The target is a type II toxin-antitoxin system VapC family toxin from Pseudomonadota.

Target sequence: MRLLLDTHVAIWALVAPERIPGRVRELMKQEVNSTWVSAISIWEISVKHKLGRVSSPPFSGREAIGFFENAGFGLLPVTVEHAAMVDNLPRLHADPFDRLLIAQALSEPMRLVSHDRQVAAYSDTVISL

Starting antibody Fv: VH: QVQLQESGPGLVKPSETLSLTCTVSGFSGRINFYHWVRQAPGKGLEWLGVIYTTGLTFYNTPFTSRLTISVDTSKNQFSLKLSSVTAADTAVYYCARNVYEIIQHWGQGTLVTVSS VL: EIVLTQSPDFQSVTPKEKVTITCRASQSIGSDLHWYQQKPDQSPKLLIKHASTLLSGIPSRFSGSGSGTDFTLTINSLEAEDAATYYCQQVDLWPLTFGQGTKLEIK

The predicted pose of the binder on its target:
Amino acid sequence: MRLLLDTHVAIWALVAPERIPGRVRELMKQEVNSTWVSAISIWEISVKHKLGRVSSPPFSGREAIGFFENAGFGLLPVTVEHAAMVDNLPRLHADPFDRLLIAQALSEPMRLVSHDRQVAAYSDTVISL
Amino acid sequence: QVQLQESGPGLVKPSETLSLTCTVSGFSGRINFYHWVRQAPGKGLEWLGVIYTTGLTFYNTPFTSRLTISVDTSKNQFSLKLSSVTAADTAVYYCARNVYEIIQHWGQGTLVTVSS
Amino acid sequence: EIVLTQSPDFQSVTPKEKVTITCRASQSIGSDLHWYQQKPDQSPKLLIKHASTLLSGIPSRFSGSGSGTDFTLTINSLEAEDAATYYCQQVDLWPLTFGQGTKLEIK
């Protein structure tokens, strides 16, 4: 199956993999599975890196592309169909990055791996941490 | 299991450069966050700065002109250089490792005395 | 830069009493506050992360509360081994900052 990481989980895979539960790490290691990071997450990293907060991603979006590729993750572009799929999302969560990630996961389809319990409410296909 | 150890001279003359190295062991991971914190005798904790293994640094405001933190990922070491020291820089210096938003691993600390 | 002001600076306390230490931030930091304990000649030890989460191995008599600008560390039944200096630390924005510390002594 194709696993799409939310932005927090993608960053944790690089800087704090112990924060990812063992069951999820085993899914990511299975040969039949592939792990993906969206261009939406690259954009979120770029925006949040410049905020200069302690919790901000510790690298730019440009650097993140390289780190994710070196980790063996696929990089998923955003299509107009992904963006339009947001129209079908119920009003459960306000974060535009998360909403677009959910729309993308539903469109492909992929299984979204998320640390956010509000994201899990959008679909039974969401893998919660 | 993760261990940090400070090393360097315990005595530095005024106007010279204080130089310390921290050696880190017992961990794995591609990107790490290393801090320096100091404590003058009888005083509170003072955060000096952080370096990521990517080379990104943040320094505490009073130190931006005098402080350099660097990392050597091939040796699992990071270092502190503080220039133009005075007696006010006499302190115990700690190195520390961040575990995502949390400084959880601390060295034992090393006393550096600035005296003529 | 975010300034943290602890209160009190010093407290002499009797064993088994409840002790409350406060930390006030100069601006909202959400829950991005940690509490450390430091005994003489030792490195700081993290007690509580993110305002209220007790670290593994820390006695349950320690608790933390608060969000925004006002935070509290509570020791519900002080033991002799709790004599130490306690620091709050904000982790919302660079540069990281510590409170000035609260020294607890046993009476």

All structures and effects below come from computational prediction, and none has been checked by experiment.

With tryptophan in place of H:Tyr52, the predicted effect on binding is unfavorable. (H: and L: mark the binder's heavy and light chains, each numbered sequentially; target residues have no prefix.) This CDR-H2 tyrosine rests against Pro58 in a target loop, a common pairing of aromatic ring and proline. The variant cannot be placed reliably on the target, so it is only an inference that the larger indole fits poorly. The starting design remains the template, the best design so far, on which the next variant is built.

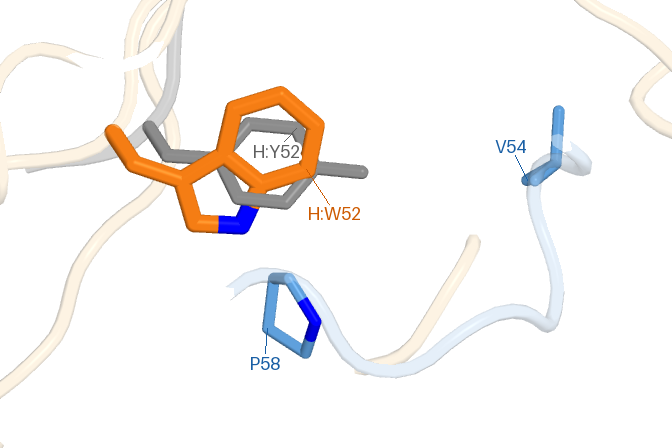
Tryptophan in place of H:Tyr52 near Val54 and Pro58, with the old side chain gray, the new one orange and target residues blue. The close-ups each come from a single predicted structure, whose polar contacts are dashed; some don't hold up in repeat predictions, and the text doesn't count them.

As for glutamate in place of L:Trp94, it weakens predicted affinity. The tryptophan, in CDR-L3, lies against Val54. No dependable binding geometry emerges for the variant, but a carboxylate is plausibly a poor replacement for a broad ring covering a hydrophobic side chain.

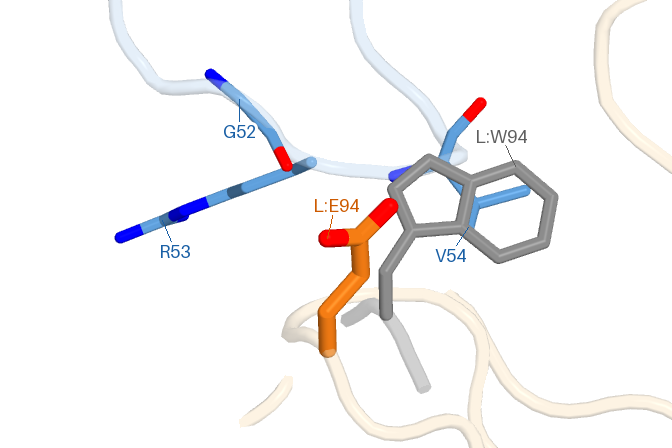
Glutamate in place of L:Trp94, with target residues Gly52, Arg53 and Val54.

According to the prediction, proline in place of H:Arg30 together with aspartate in place of L:Trp94 makes the binder worse at holding the target. In the template, the CDR-H1 arginine touches helical Ala71 and the tryptophan covers Val54. The new contacts are uncertain. Proline could strain its loop, and aspartate again brings charge to a nonpolar contact, so either may be responsible.

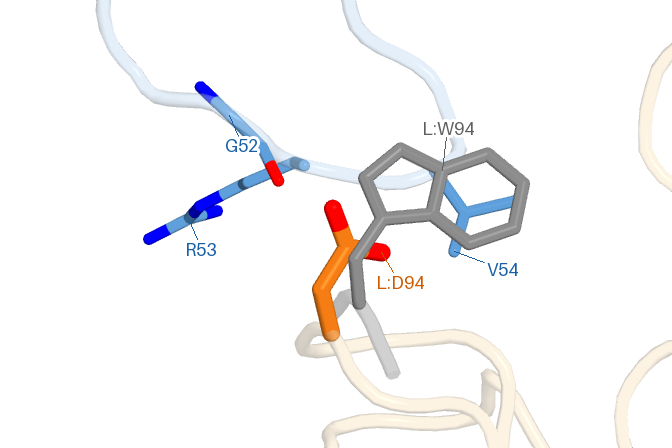
Aspartate in place of L:Trp94, laid onto the template's pose beside Gly52, Arg53 and Val54.

With valine in place of H:Thr54 and asparagine in place of L:Leu96, the modelled grip on the target is looser than before. The CDR-H2 threonine meets Phe67, and the CDR-L3 leucine is another partner of Val54. One substitution removes a hydroxyl, while the other makes a hydrophobic contact polar. They come together and give no trustworthy complex, so their effects cannot be separated.

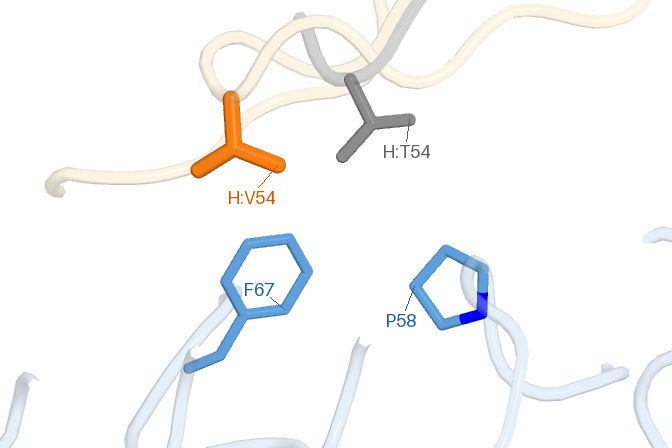
Valine in place of H:Thr54, with target residues Pro58 and Phe67.

Between the template and the variant with histidine in place of L:Trp94, the better predicted binder is the template. Where the histidine would sit is unresolved. It is aromatic but smaller and more polar than tryptophan, which, taken with the glutamate result, suggests that Val54 needs a large nonpolar partner here.

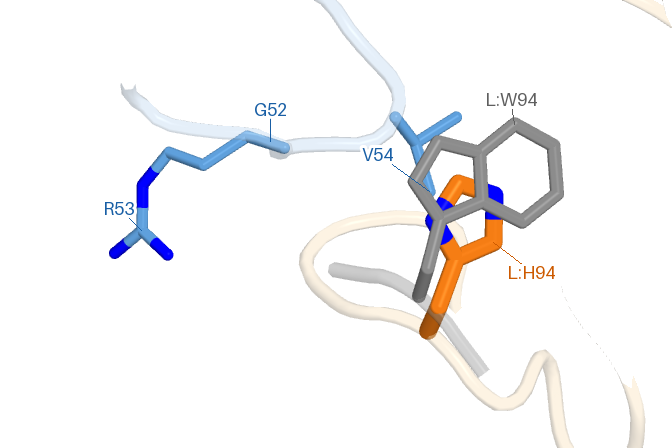
Histidine in place of L:Trp94, beside the target's Gly52, Arg53 and Val54.

With leucine in place of L:Val91, the target is expected to be bound less well than by the template. This CDR-L3 valine only grazes Val54, and the longer side chain yields no settled arrangement with the target. Leucine may crowd its neighbors, but the contacts do not explain the loss.

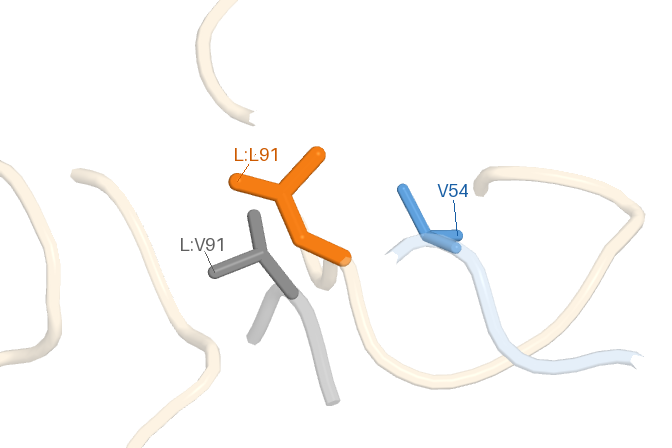
Leucine in place of L:Val91, near the target's Val54.

For arginine in place of H:Leu56, the computed effect on binding is strongly favorable. The CDR-H2 leucine only brushes His49 and Pro58, whereas arginine forms a salt bridge with Glu63 on a target helix. In this setting, the likely benefit is that a long, positive side chain reaches an acid that leucine cannot pair with. This variant becomes the template.

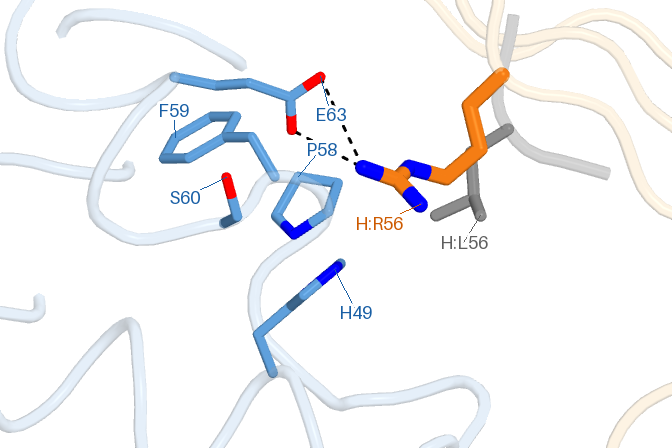
Arginine in place of H:Leu56, with target residues His49, Pro58, Phe59, Ser60 and Glu63.

Valine in place of H:Ile31 lowers predicted affinity. At this CDR-H1 position, both residues make a backbone-to-backbone hydrogen bond with Leu14 and nestle among Val15, Phe59 and Phe67. Elsewhere, H:Arg30 gains a backbone hydrogen bond with Leu14 and contact with Ala71, H:Tyr100 trades Arg19 for Ile11, and H:Glu101 leaves Ser55. These mixed shifts offer no clear explanation, though valine, one carbon smaller, may fill the hydrophobic patch less completely.

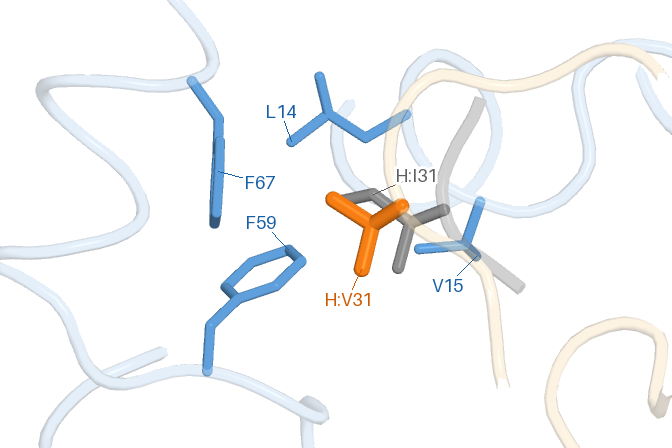
Valine in place of H:Ile31, among the target's Leu14, Val15, Phe59 and Phe67.

The prediction is that leucine in place of H:Ile31 makes the binder much worse at holding the target. Isoleucine's fit against Val15, Phe59 and Phe67 gives way to a complex too uncertain to interpret. Since the two residues are isomers, shape seems to matter along with size: valine keeps the branching but loses volume, and leucine keeps the volume but moves the branch.

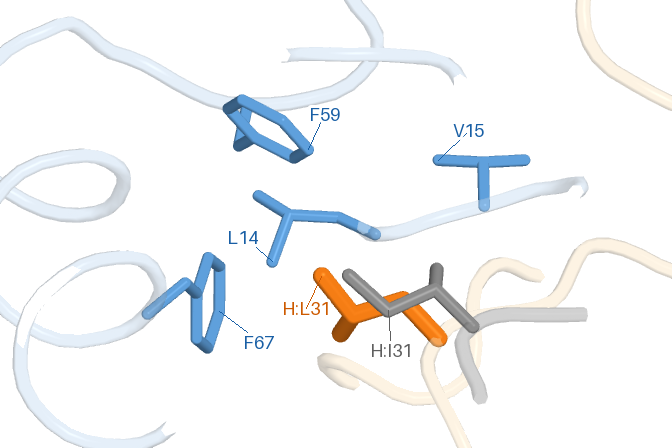
Leucine in place of H:Ile31, with target residues Leu14, Val15, Phe59 and Phe67.

Given tyrosine in place of H:Phe33 and glycine in place of L:Asp92, the predicted grip is far looser than before. In the template, the CDR-H1 phenylalanine sits against Val15 and Pro58, while the CDR-L3 aspartate forms a salt bridge with Arg53 and a backbone hydrogen bond with Val54. The variant has no reliable placement. Tyrosine may push a hydroxyl into nonpolar surroundings, and glycine removes the charge and may loosen the loop, but neither is tested alone.

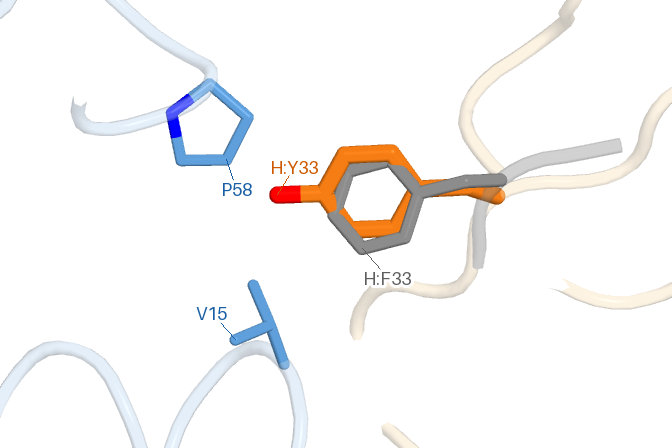
Tyrosine in place of H:Phe33, beside the target's Val15 and Pro58.

Compare the template with a variant carrying leucine in place of H:Ile31 and aspartate in place of L:Leu93, and the template is by far the better predicted binder. L:Leu93, in CDR-L3, lies along Arg53. Aspartate could in principle pair with that arginine, but the modelled complex is too doubtful to tell. Leucine at H:31 is very costly by itself, so this says little about the aspartate.

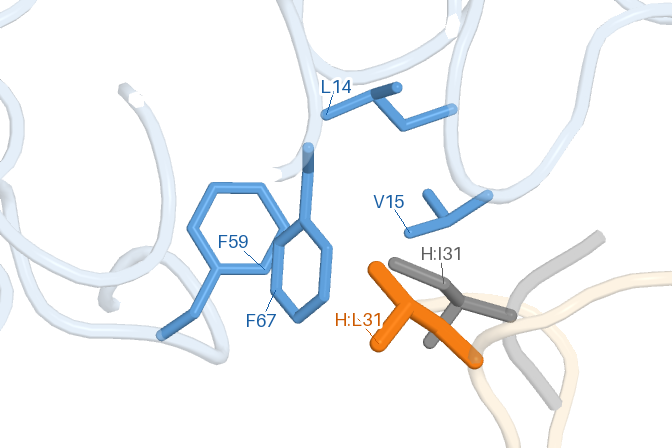
Leucine in place of H:Ile31 in the double variant, near Leu14, Val15, Phe59 and Phe67.

With methionine in place of H:Gly29 and histidine in place of H:Arg56, the target is expected to be bound far less well. The CDR-H1 glycine has no consistent target contact, the arginine pairs with Glu63, and neither replacement can be located with confidence. Histidine, shorter and mostly neutral, probably gives up the salt bridge, but adding a side chain at the glycine could also distort CDR-H1.

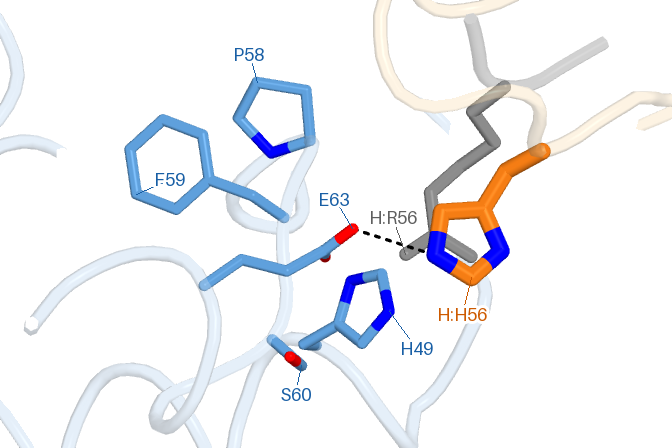
Histidine in place of H:Arg56, with target residues His49, Pro58, Phe59, Ser60 and Glu63.

For methionine in place of H:Thr54 plus phenylalanine in place of L:Trp94, the predicted effect is strongly unfavorable. The original residues contact Phe67 and Val54 respectively, and what their replacements touch is unclear. Methionine may be too long for its spot, or phenylalanine may cover too little of the valine.

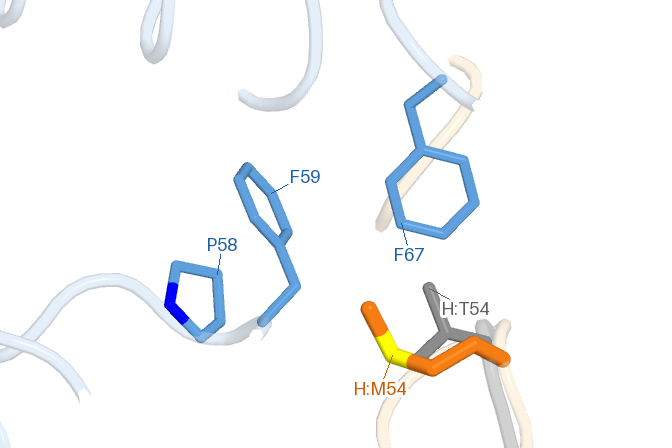
Methionine in place of H:Thr54, near the target's Pro58, Phe59 and Phe67.

Aspartate in place of H:Val99, combined with tyrosine in place of L:Asp32, improves predicted affinity. The CDR-H3 valine hardly reaches Glu18, whereas aspartate lies against Arg19 and forms a salt bridge with it. In CDR-L1, an aspartate with no stable target partner gives way to a ring resting on Ser55.

Nearby, H:Arg30 gains a backbone hydrogen bond with Leu14 and contact with Ala71, and H:Arg56 adds a hydrogen bond to the Pro58 backbone. H:Tyr100 lets go of Arg19, and H:Glu101 of Ser55. Both substitutions put underused positions to work, so either or both may account for the gain. Both are carried into the new template.

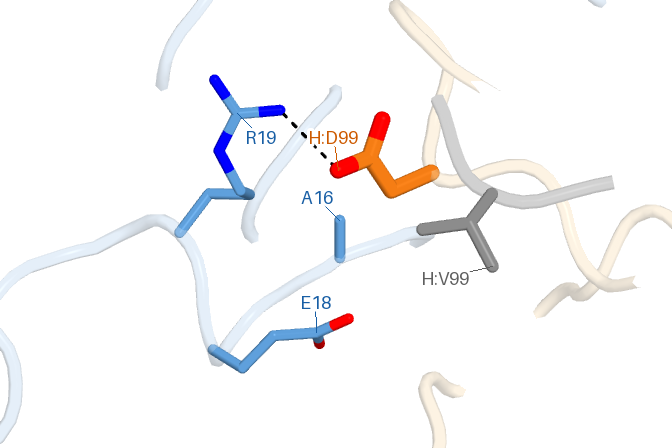
Aspartate in place of H:Val99, with target residues Ala16, Glu18 and Arg19.

According to the prediction, histidine in place of H:Phe27 with phenylalanine in place of H:Arg56 leaves the binder about as good at holding the target. In CDR-H1, histidine keeps the contact with Pro17 but loses Glu18. At H:56, phenylalanine has no lasting contact, so the Glu63 salt bridge and Pro58 hydrogen bond disappear. The contacts do not explain why this costs so little. The arginine may matter less in this template, or the histidine may compensate. The template is kept.

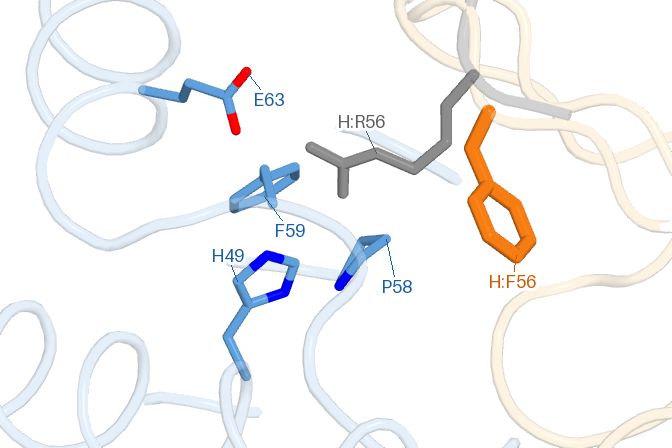
Phenylalanine in place of H:Arg56, near the target's His49, Pro58, Phe59 and Glu63.

With tyrosine in place of both H:Thr54 and H:Arg97, the computed grip is much looser than before. H:Tyr54 keeps the Phe67 contact, reaches Phe59 and hydrogen bonds to the Pro58 backbone. At the base of CDR-H3, however, arginine's salt bridge with Glu18 and hydrogen bond to the Val15 backbone vanish, and H:Tyr97 finds no regular partner. That loss plausibly outweighs the added contacts, although neither substitution is isolated.

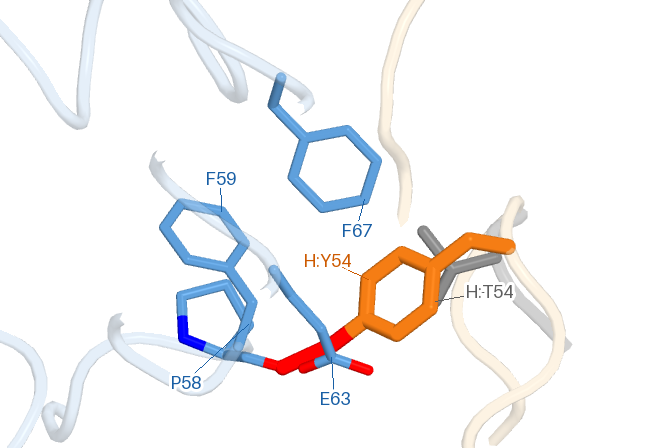
Tyrosine in place of H:Thr54, with target residues Pro58, Phe59, Glu63 and Phe67.

Of the template and a variant with phenylalanine in place of both H:Tyr100 and H:Glu101, the template is predicted to bind far better. The CDR-H3 tyrosine spans His8, Ile11, Trp12, Pro57 and Pro58, while its replacement shifts to Trp12, Val15 and Arg19. At H:101, a salt bridge with Arg19 is exchanged for contact with Ser55. H:Arg97 also loses its bonds to Val15 and Glu18, and H:Asp99 stops packing against Arg19 and sits near the like-charged Glu18. Together, the substitutions appear to upset the loop's polar network.

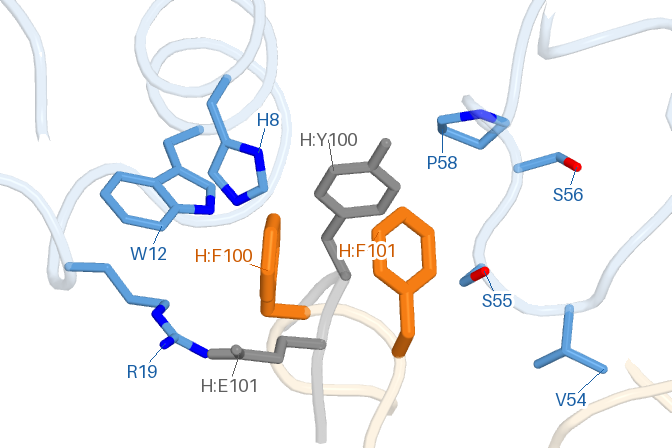
Phenylalanine in place of H:Tyr100 and H:Glu101, with target residues including His8, Trp12, Arg19, Ser55 and Pro58.

The best design overall carries arginine in place of H:Leu56, aspartate in place of H:Val99 and tyrosine in place of L:Asp32. It is predicted to bind far better than the start, with moderate confidence in the modelled interface.

Final sequence: VH: QVQLQESGPGLVKPSETLSLTCTVSGFSGRINFYHWVRQAPGKGLEWLGVIYTTGRTFYNTPFTSRLTISVDTSKNQFSLKLSSVTAADTAVYYCARNDYEIIQHWGQGTLVTVSS VL: EIVLTQSPDFQSVTPKEKVTITCRASQSIGSYLHWYQQKPDQSPKLLIKHASTLLSGIPSRFSGSGSGTDFTLTINSLEAEDAATYYCQQVDLWPLTFGQGTKLEIK

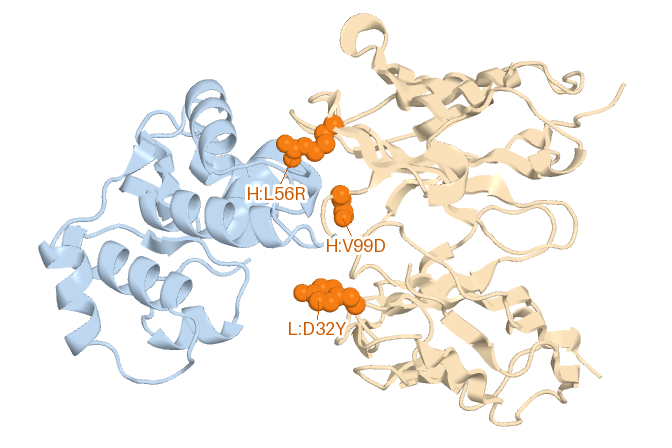
The whole final complex, with the target pale blue, the binder pale orange and side chains that differ from the start as orange spheres.

For this target, the predictions favor closely fitted hydrophobic contacts flanked by complementary charges. The patch formed by Val15, Pro58, Phe59 and Phe67 prefers isoleucine at H:31 over valine or leucine, and tyrosine at H:52 over tryptophan. Val54 prefers tryptophan at L:94, with a small valine at L:91. The best design also keeps H:Phe33, H:Thr54, H:Tyr100, L:Leu93 and L:Leu96 for packing and adds L:Tyr32 against Ser55, though the evidence for these comes only from paired substitutions.

Around that core, the favored arrangement has acids at H:99 and H:101 facing Arg19, an acid at L:92 facing Arg53, and arginines at H:97 and H:56 facing Glu18 and Glu63. H:Arg56 brings a large predicted gain on the starting design but appears more replaceable later. The predictions argue against charged or polar replacements for the hydrophobic partners of Val54, against reshaping snug core residues, and against trading CDR-H3 salt bridges for aromatic bulk.